# Reviewing a minibinder against a Psychrobacter amidotransferase-domain protein

The target is a type 1 glutamine amidotransferase domain-containing protein from an unclassified Psychrobacter. The site for the 83-residue binder spans a hydrophobic strand, its neighboring helices and an N-terminal loop region. All structures and binding effects described here are predictions, and none has been measured.

Target sequence: MIKKEVQAMQQDVDKSDTFTADIFAEDADVSEYDALVLPGGTVNADTIRGNEKAHQIINAIHEAGKPLAVICHAPWVLINTGIAKGKTLTAYPTLQLDLENAGANYVDKTVQVDGNLITSRNPDDIPNFVDAIDKALS

Starting binder: MSEEDLKRLLRYLYIRGRRIARRRGKPLRIAILTAMYDPDLGVYVVAIFVMPFEPVPPEEEDEGVEFDFVFLPDGRWKQVRVN

Here is the predicted structure of the unmutated complex.
Amino acid sequence: MIKKEVQAMQQDVDKSDTFTADIFAEDADVSEYDALVLPGGTVNADTIRGNEKAHQIINAIHEAGKPLAVICHAPWVLINTGIAKGKTLTAYPTLQLDLENAGANYVDKTVQVDGNLITSRNPDDIPNFVDAIDKALS
Amino acid sequence: MSEEDLKRLLRYLYIRGRRIARRRGKPLRIAILTAMYDPDLGVYVVAIFVMPFEPVPPEEEDEGVEFDFVFLPDGRWKQVRVN
């Protein structure tokens, strides 16, 4: 896998403010992560759901019992990983049929917690979504 | 989610993460799994960004490290100190 170093597009930003992004499943040490958060966005979510390394990371966090927090369209990947089957969850509303066909129990709630899985529907749910993450890490 | 929505999520996570780390008495690492467009490759790539939190005394929390997130045109972002 390749680590990518992210640089500012213009020289207006000090290089000391640049973050390094890890893109590796094989090199990721999920034992160092206390929680995993998947933000929404349709292109982002569609890309993630088809990425096998992302599946490995998501499954490792879920199997470790660590908070897996998934909002908006990001729950698509719960279908691809198989995590959705048997779970009670929420998501962006148009995902309902997809998730139900995958064996999930879809609910229309601001936030749904099922074990270590935390799900929310849309950006208006962000405060409650983060509150659930906070509680899961207490 | 728009760029502003993602910034809002990151700000909420940052504020709460500091409290969580103090409550736990040990470092906290919240990982964010996302895709970002790589203009050199012409494709989206999967990235992990880690928000690190160290437990700090309550008085240092009020001194307040302020952050914002600057989003780049290619979908990358960076955490910057505001003050």

Every mutation is in the binder, and each variant is built on and compared with the best design so far.

## 1. R29A and R76S

Binder R29 hydrogen-bonds through its backbone to target D34, while binder R76 has no stable partner. The variant scores level with the starting design and is not kept. Alanine preserves the bonds, as expected for main-chain interactions, and serine remains unengaged.

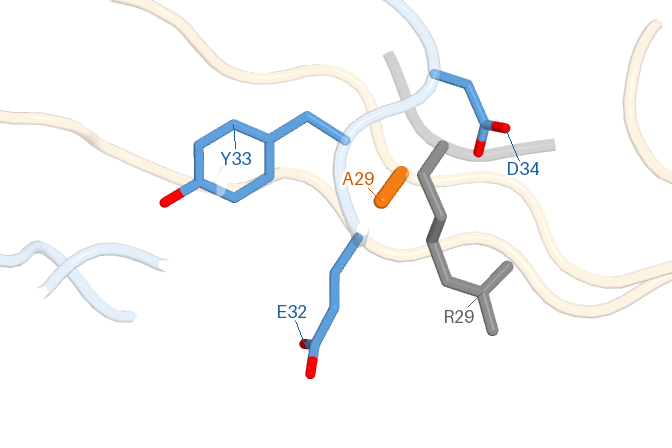
R29A beside target E32, Y33 and D34, with the old side chain gray, the new one orange and target residues blue. Each close-up shows one of several predicted models, with close polar atoms joined by dashes; only those that persist from model to model count as bonds in the text.

## 2. I20A and I32G

Binder I20, in the helix, rests against target D134 and L137, and binder I32, in the first strand, against target P39. The pair is computed to be neutral and is set aside. Contacts at both positions weaken, but the binder shifts and gains others, which may compensate.

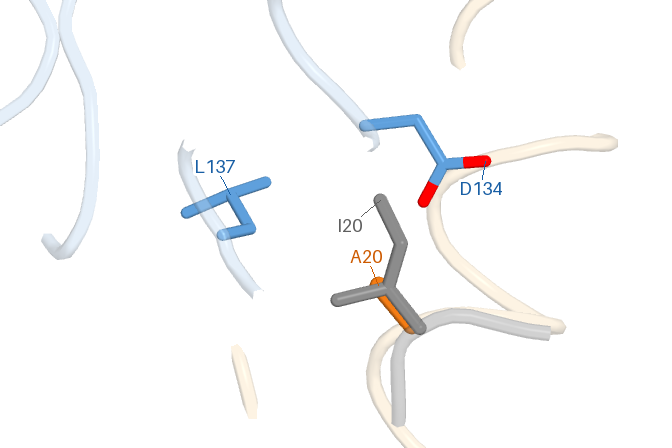
I20A with target D134 and L137.

## 3. V46P, A47Q, I48F and Q79F

In the binder's second strand, V46 touches target I48, N51 and A54, while A47 grazes target D22 and I23. Binder I48 bonds to the target D22 backbone and contacts target Y33 and I57. Binder Q79 meets target F19.

This variant scores above the start and becomes the best design so far. F48 keeps the old contacts and adds target A28, while P46 trades target A54 for T47. Binder F79 and W77 gain backbone hydrogen bonds to target F19 and A21, respectively. Fuller hydrophobic packing and added strand pairing plausibly help, though no single mutation can be credited.

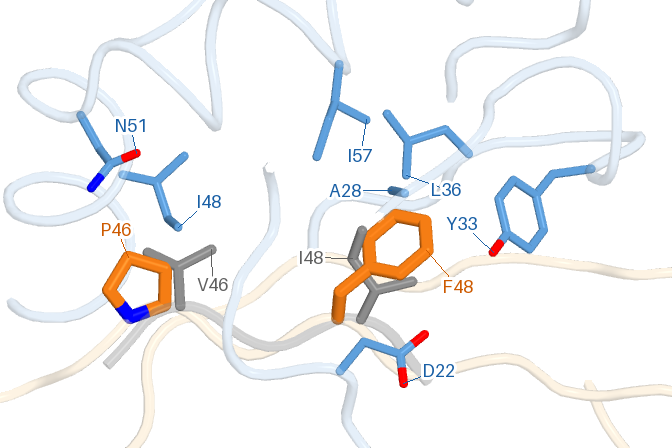
I48F and V46P among target A28, Y33, I48, N51 and I57.

## 4. L9R and A35I

Binder L9 sits among target P39, I126 and F129. Binder A35 contacts target N44, T47 and I48, with a backbone bond to N44. Together the mutations are computed to be unfavorable. Arginine bonds to the target P39 backbone but leaves target F129, and isoleucine loses the N44 bond. Charge in a hydrophobic patch or crowding at position 35 could be responsible.

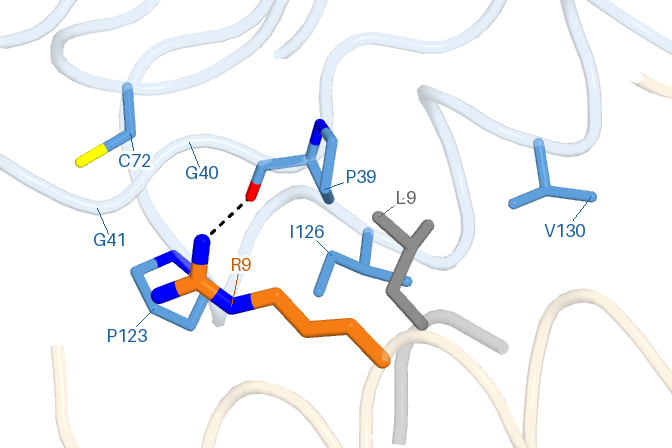
L9R near target P39, P123 and I126.

## 5. L13E and V50I

Binder L13 lies against target V37 and V130, and binder V50 against target Y33. The variant scores about the same as the best design so far, which stays. Glutamate holds only target V130, and isoleucine brushes target F19 and Y33, suggesting that the lost packing is dispensable.

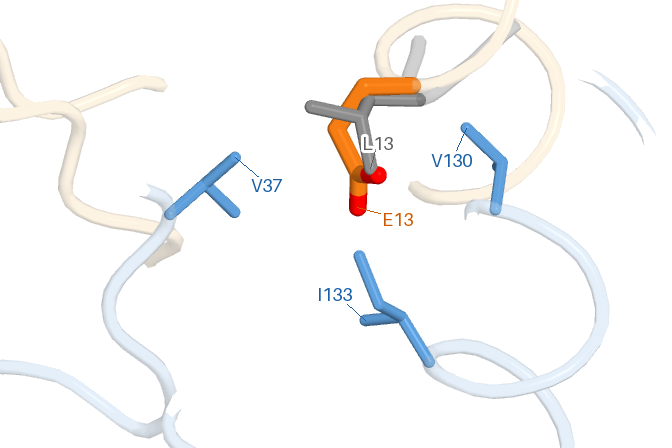
L13E with target V37, V130 and I133.

## 6. R8Q and Y12H

On the binder helix, R8 bonds to the target P123 backbone and Y12 covers target I126, P127 and V130. The computed effect is neutral, and neither mutation is retained. Glutamine exchanges the bond for contact with target I126. Histidine covers the same patch as tyrosine, so a smaller ring may suffice.

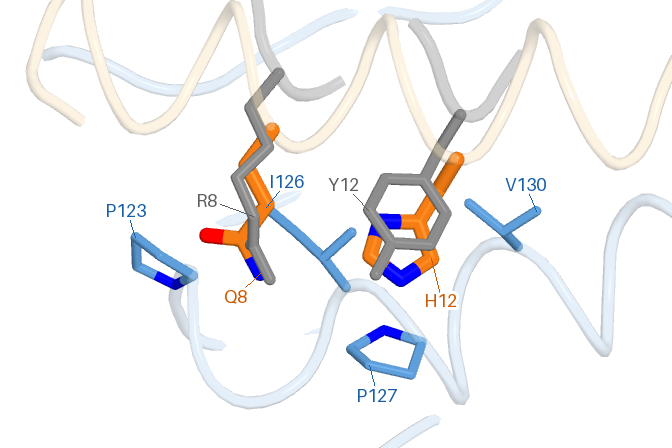
Y12H and R8Q beside target P123, I126, P127 and V130.

## 7. Y12I and A35Y

Binder Y12 spans target I126, P127 and V130, while binder A35 nestles against target N44, T47 and I48. The result scores below the best design so far. I12 retains only target V130. Y35 gains a hydrogen bond to target N51, but binder L33 and P46 lose target I48. The bulky ring may displace its neighbors, and reduced helix packing may also matter.

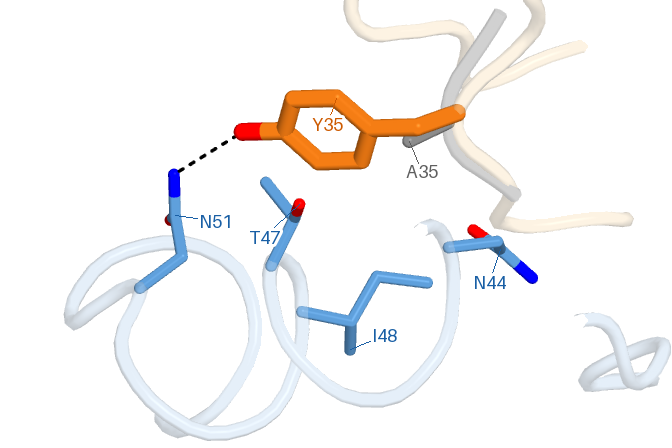
A35Y among target N44, T47, I48 and N51.

## 8. P27F, L33M, P46N and M51V

Binder P27, in a loop, grazes target D34, and binder L33 packs among target L38, I48, A54 and I58. Binder P46 meets target T47, I48 and N51, and binder M51 meets target F19.

The variant scores far below the best design so far. F27 reaches target V13 and D14, and M33 broadens its contacts. However, N46 abandons the proline's partners for target F24, and V51 disengages. These second-strand losses may outweigh the gains, although the causes cannot be separated.

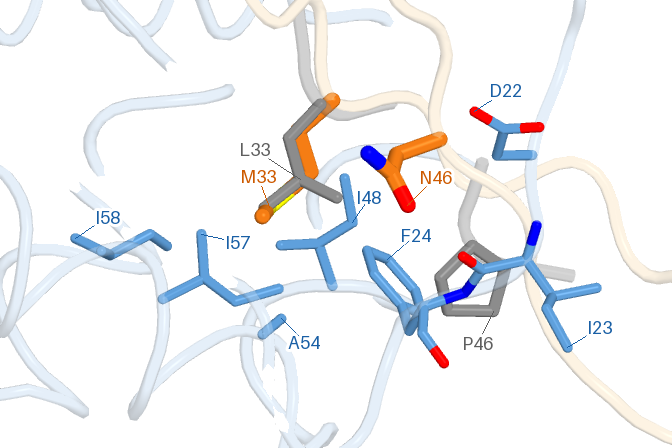
L33M and P46N with target F24, I48, A54, I57 and I58.

## 9. L9A and I30M

Binder L9 contacts target P39, I126 and F129, whereas binder I30 only skims target A35, V37 and L137. The pair scores on a par with the best design so far and is not adopted. Alanine keeps just target I126, and methionine remains loosely engaged. Leucine's full reach appears unnecessary here.

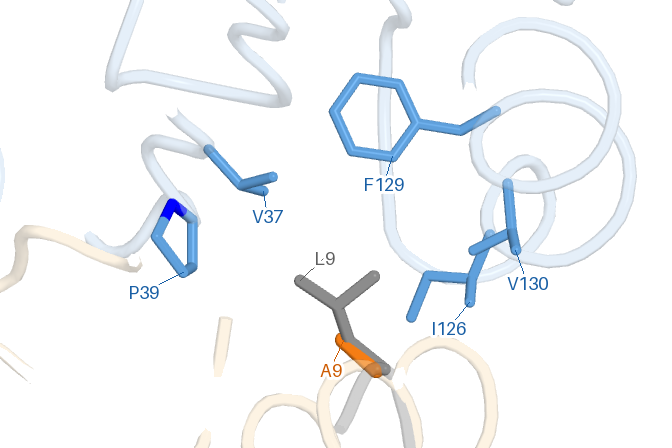
L9A near target P39, I126 and F129.

## 10. D5N, R23Y, F48Y and F67V

Binder D5 touches target P123, and binder R23 forms a salt bridge with target D134 and a hydrogen bond with target S138. Binder F48 contacts target A28, Y33 and I57, and binder F67 contacts target F19.

The combination is computed to be unfavorable. N5 and Y48 preserve their contacts, while Y23 and V67 lose theirs. The missing salt bridge and aromatic packing are plausible causes, though a cost from the Y48 hydroxyl cannot be excluded.

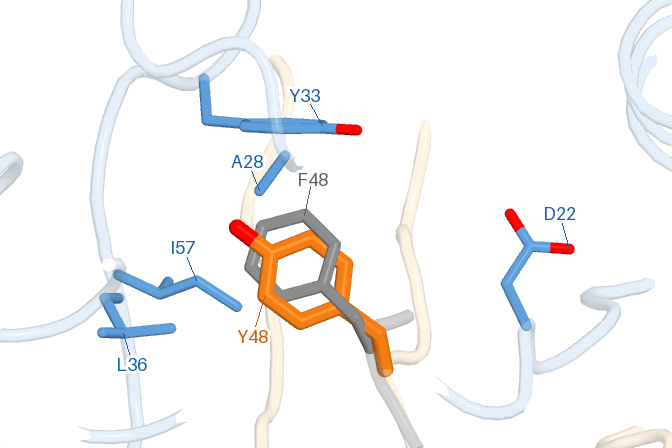
F48Y among target D22, A28, Y33 and I57.

## 11. R16H, P46Y, K78T and R81T

Binder R16 forms salt bridges with target D131 and D134, and binder P46 lies against target T47, I48 and N51. In the binder's fourth strand, K78 and R81 touch target T18 and S16.

This set scores below the best design so far. H16 hydrogen-bonds to target D134 without the salt bridges, Y46 loses target T47, and binder W77 loses its bond to target A21. Weaker charge and strand pairing may both contribute.

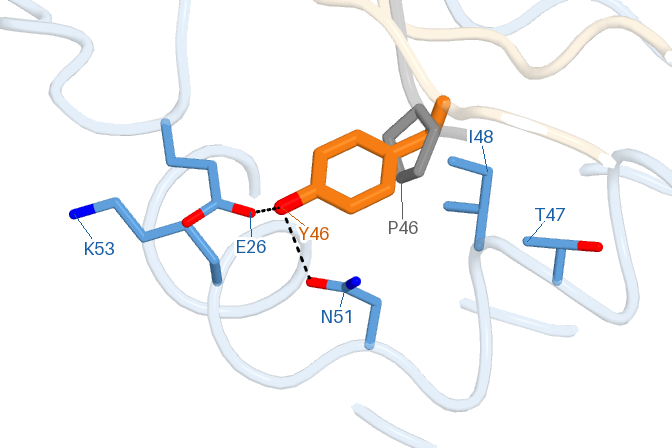
P46Y beside target T47, I48 and N51.

## 12. F48A, M51Q, R76I and R81M

Binder F48 bonds to the target D22 backbone and sits among target A28, Y33 and I57. Binder M51, R76 and R81 touch target F19, I23 and S16, respectively. Replacing them is computed to be unfavorable. The binder shifts, and none of the new residues holds a stable contact, possibly because hydrophobic anchors have been removed.

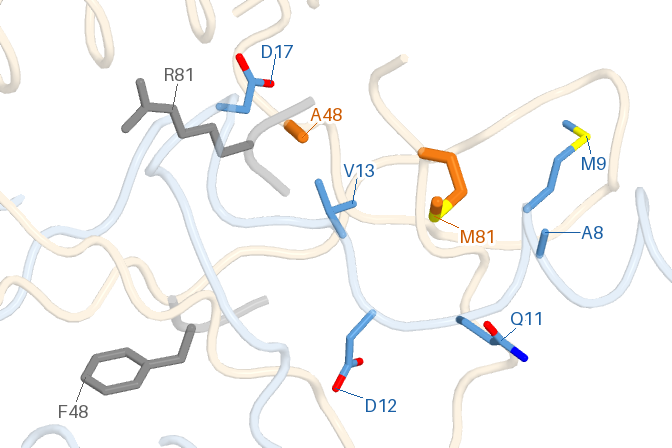
F48A and R81M near target M9, V13 and D17, with the old binder superimposed on the new pose.

## 13. D5E, L9W, V50A and M51V

Binder D5 meets target P123, and binder L9 meets target P39, I126 and F129. Binder V50 and M51 rest on target Y33 and F19. The variant scores below the best design so far. Both strand contacts survive and tryptophan adds target I71, but binder M1, E5 and R8 loosen or lose their hold on target P123. The large ring may push the helix's start aside.

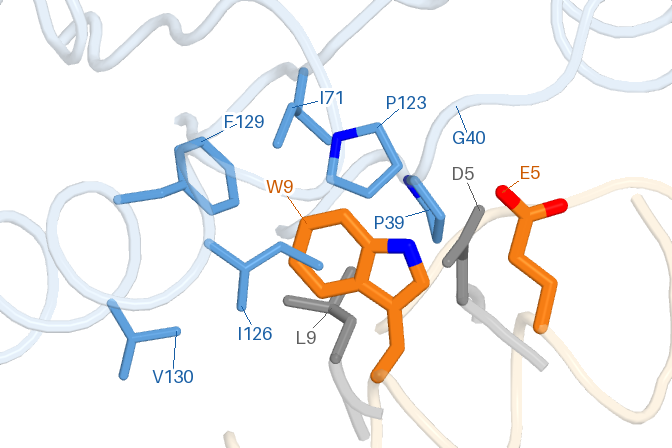
L9W and D5E with target P39, I71, P123 and F129.

## 14. Y12N, P46V, F48V and W77Y

Binder Y12 covers the patch around target P127, binder P46 that around target T47, and binder F48 that around target Y33. Binder W77 pairs with the target A21 backbone.

These mutations are computed to be unfavorable. V46 gains a backbone bond to target A25, but N12 loses target P127, V48 keeps only target Y33, and Y77 disengages. Thinner packing and lost pairing with target A21 and D22 are likely costs.

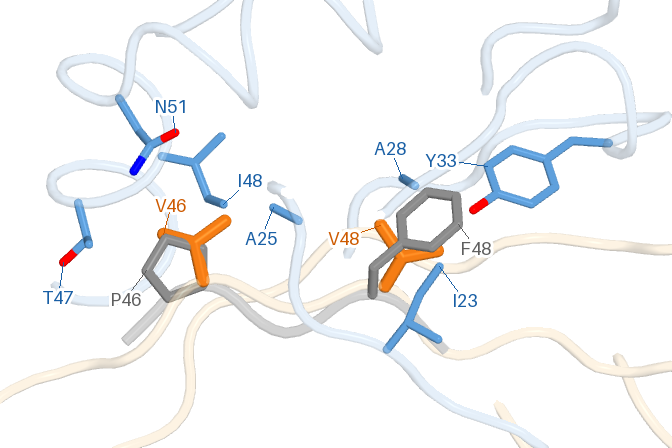
F48V and P46V among target A25, A28, Y33, I48 and N51.

## 15. L28V and F53L

Binder L28, in the first strand, contacts target D34 and L137, while binder F53, in the second, has no stable target partner. The pair is computed to be favorable and is carried forward into the best design so far. Valine only grazes the same residues and leucine remains unengaged, so the contacts do not explain the gain.

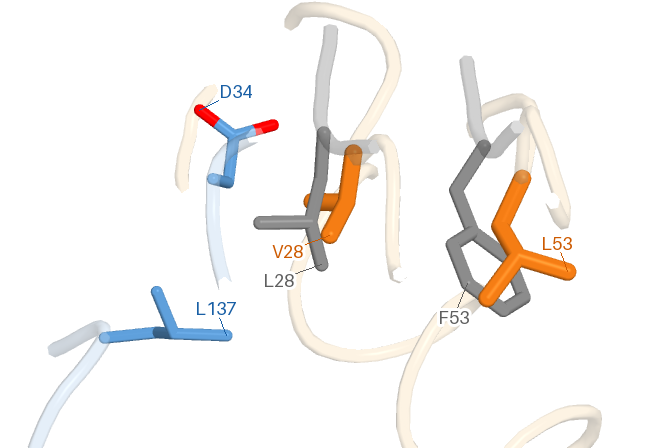
L28V and F53L, shown with target D34 and L137.

## 16. F49L and R76E

Binder F49 and R76 now both lie against target T20 and A21, with the arginine also reaching target I23. The variant scores below the best design so far. Leucine loses its contacts, and glutamate merely brushes target D22 and I23. Lost packing, perhaps with repulsion from D22, could account for this.

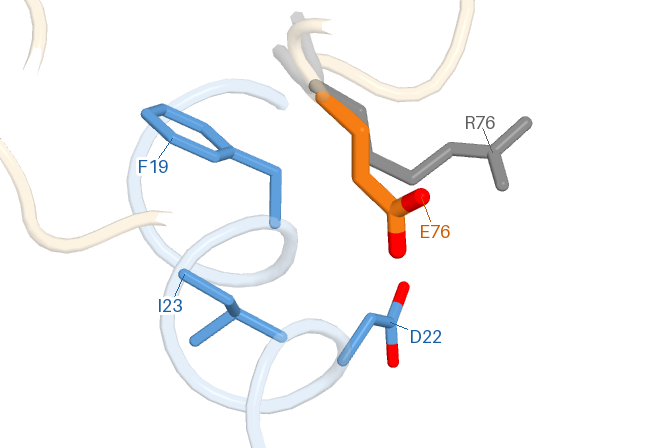
R76E near target F19, D22 and I23, with the old binder superimposed on the new pose.

## 17. F48L and F49M

Binder F48 touches target Y33 and I57, and binder F49 touches target T20 and A21. Removing both rings is computed to be unfavorable. L48 keeps its backbone bond but swaps target I57 for F24, while M49 swaps target T20 for F19. Aromatic side chains may fill these surfaces better than aliphatic ones.

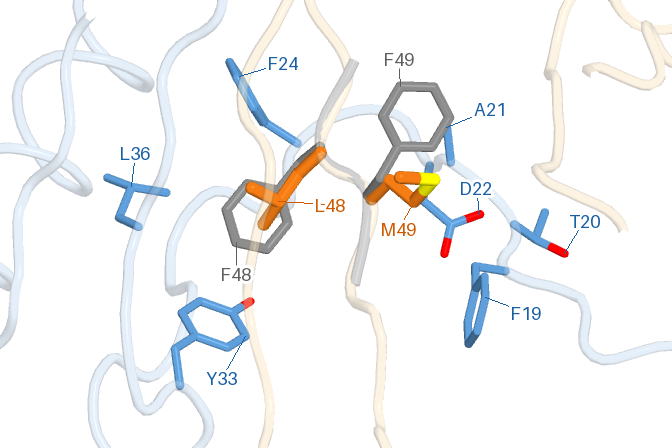
F48L and F49M with target F19, T20, A21, F24 and Y33.

## 18. P27H and L72F

Binder P27 and L72 make only glancing contact with target D34 and T20, respectively. The pair scores below the best design so far. Histidine stays marginal and phenylalanine finds no stable partner, leaving no clear explanation in the contacts.

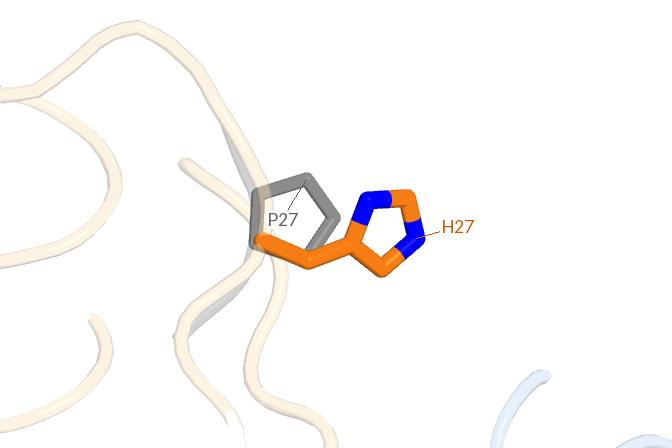
P27H, with no target residue near enough to be drawn.

## The final design and what the target favors

Variant 15 is the overall best and scores above the start. It carries L28V, V46P, A47Q, I48F, F53L and Q79F, and its interface is predicted with confidence.

Final binder: MSEEDLKRLLRYLYIRGRRIARRRGKPVRIAILTAMYDPDLGVYVPQFFVMPLEPVPPEEEDEGVEFDFVFLPDGRWKFVRVN

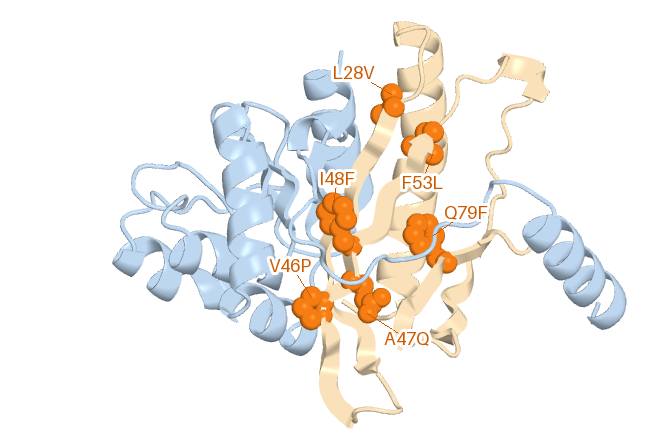
The final complex, with the target pale blue, the binder pale orange and side chains that differ from the start as orange spheres.

The predictions favor a binder whose strands pair with the target backbone along F19–D22 and D34–V37. Side-chain preferences are inferences, since mutations always come in groups. On the binder's strands, they point to phenylalanine at 48 and 49, proline at 46, a small residue at 35, and hydrophobic M51 and F67 against target F19. On its helix, they suggest a ring at 12 and arginines at 16 and 23 facing the acidic patch at target D131 and D134.

Binder positions 8, 13, 20, 29 and 32 appear tolerant, and position 9 accepts alanine. For predicted binding, the changes to avoid are charge or great bulk at 9, larger residues at 35, loss of the rings at 48 and 49, and extra contacts gained at the expense of existing backbone pairing or salt bridges.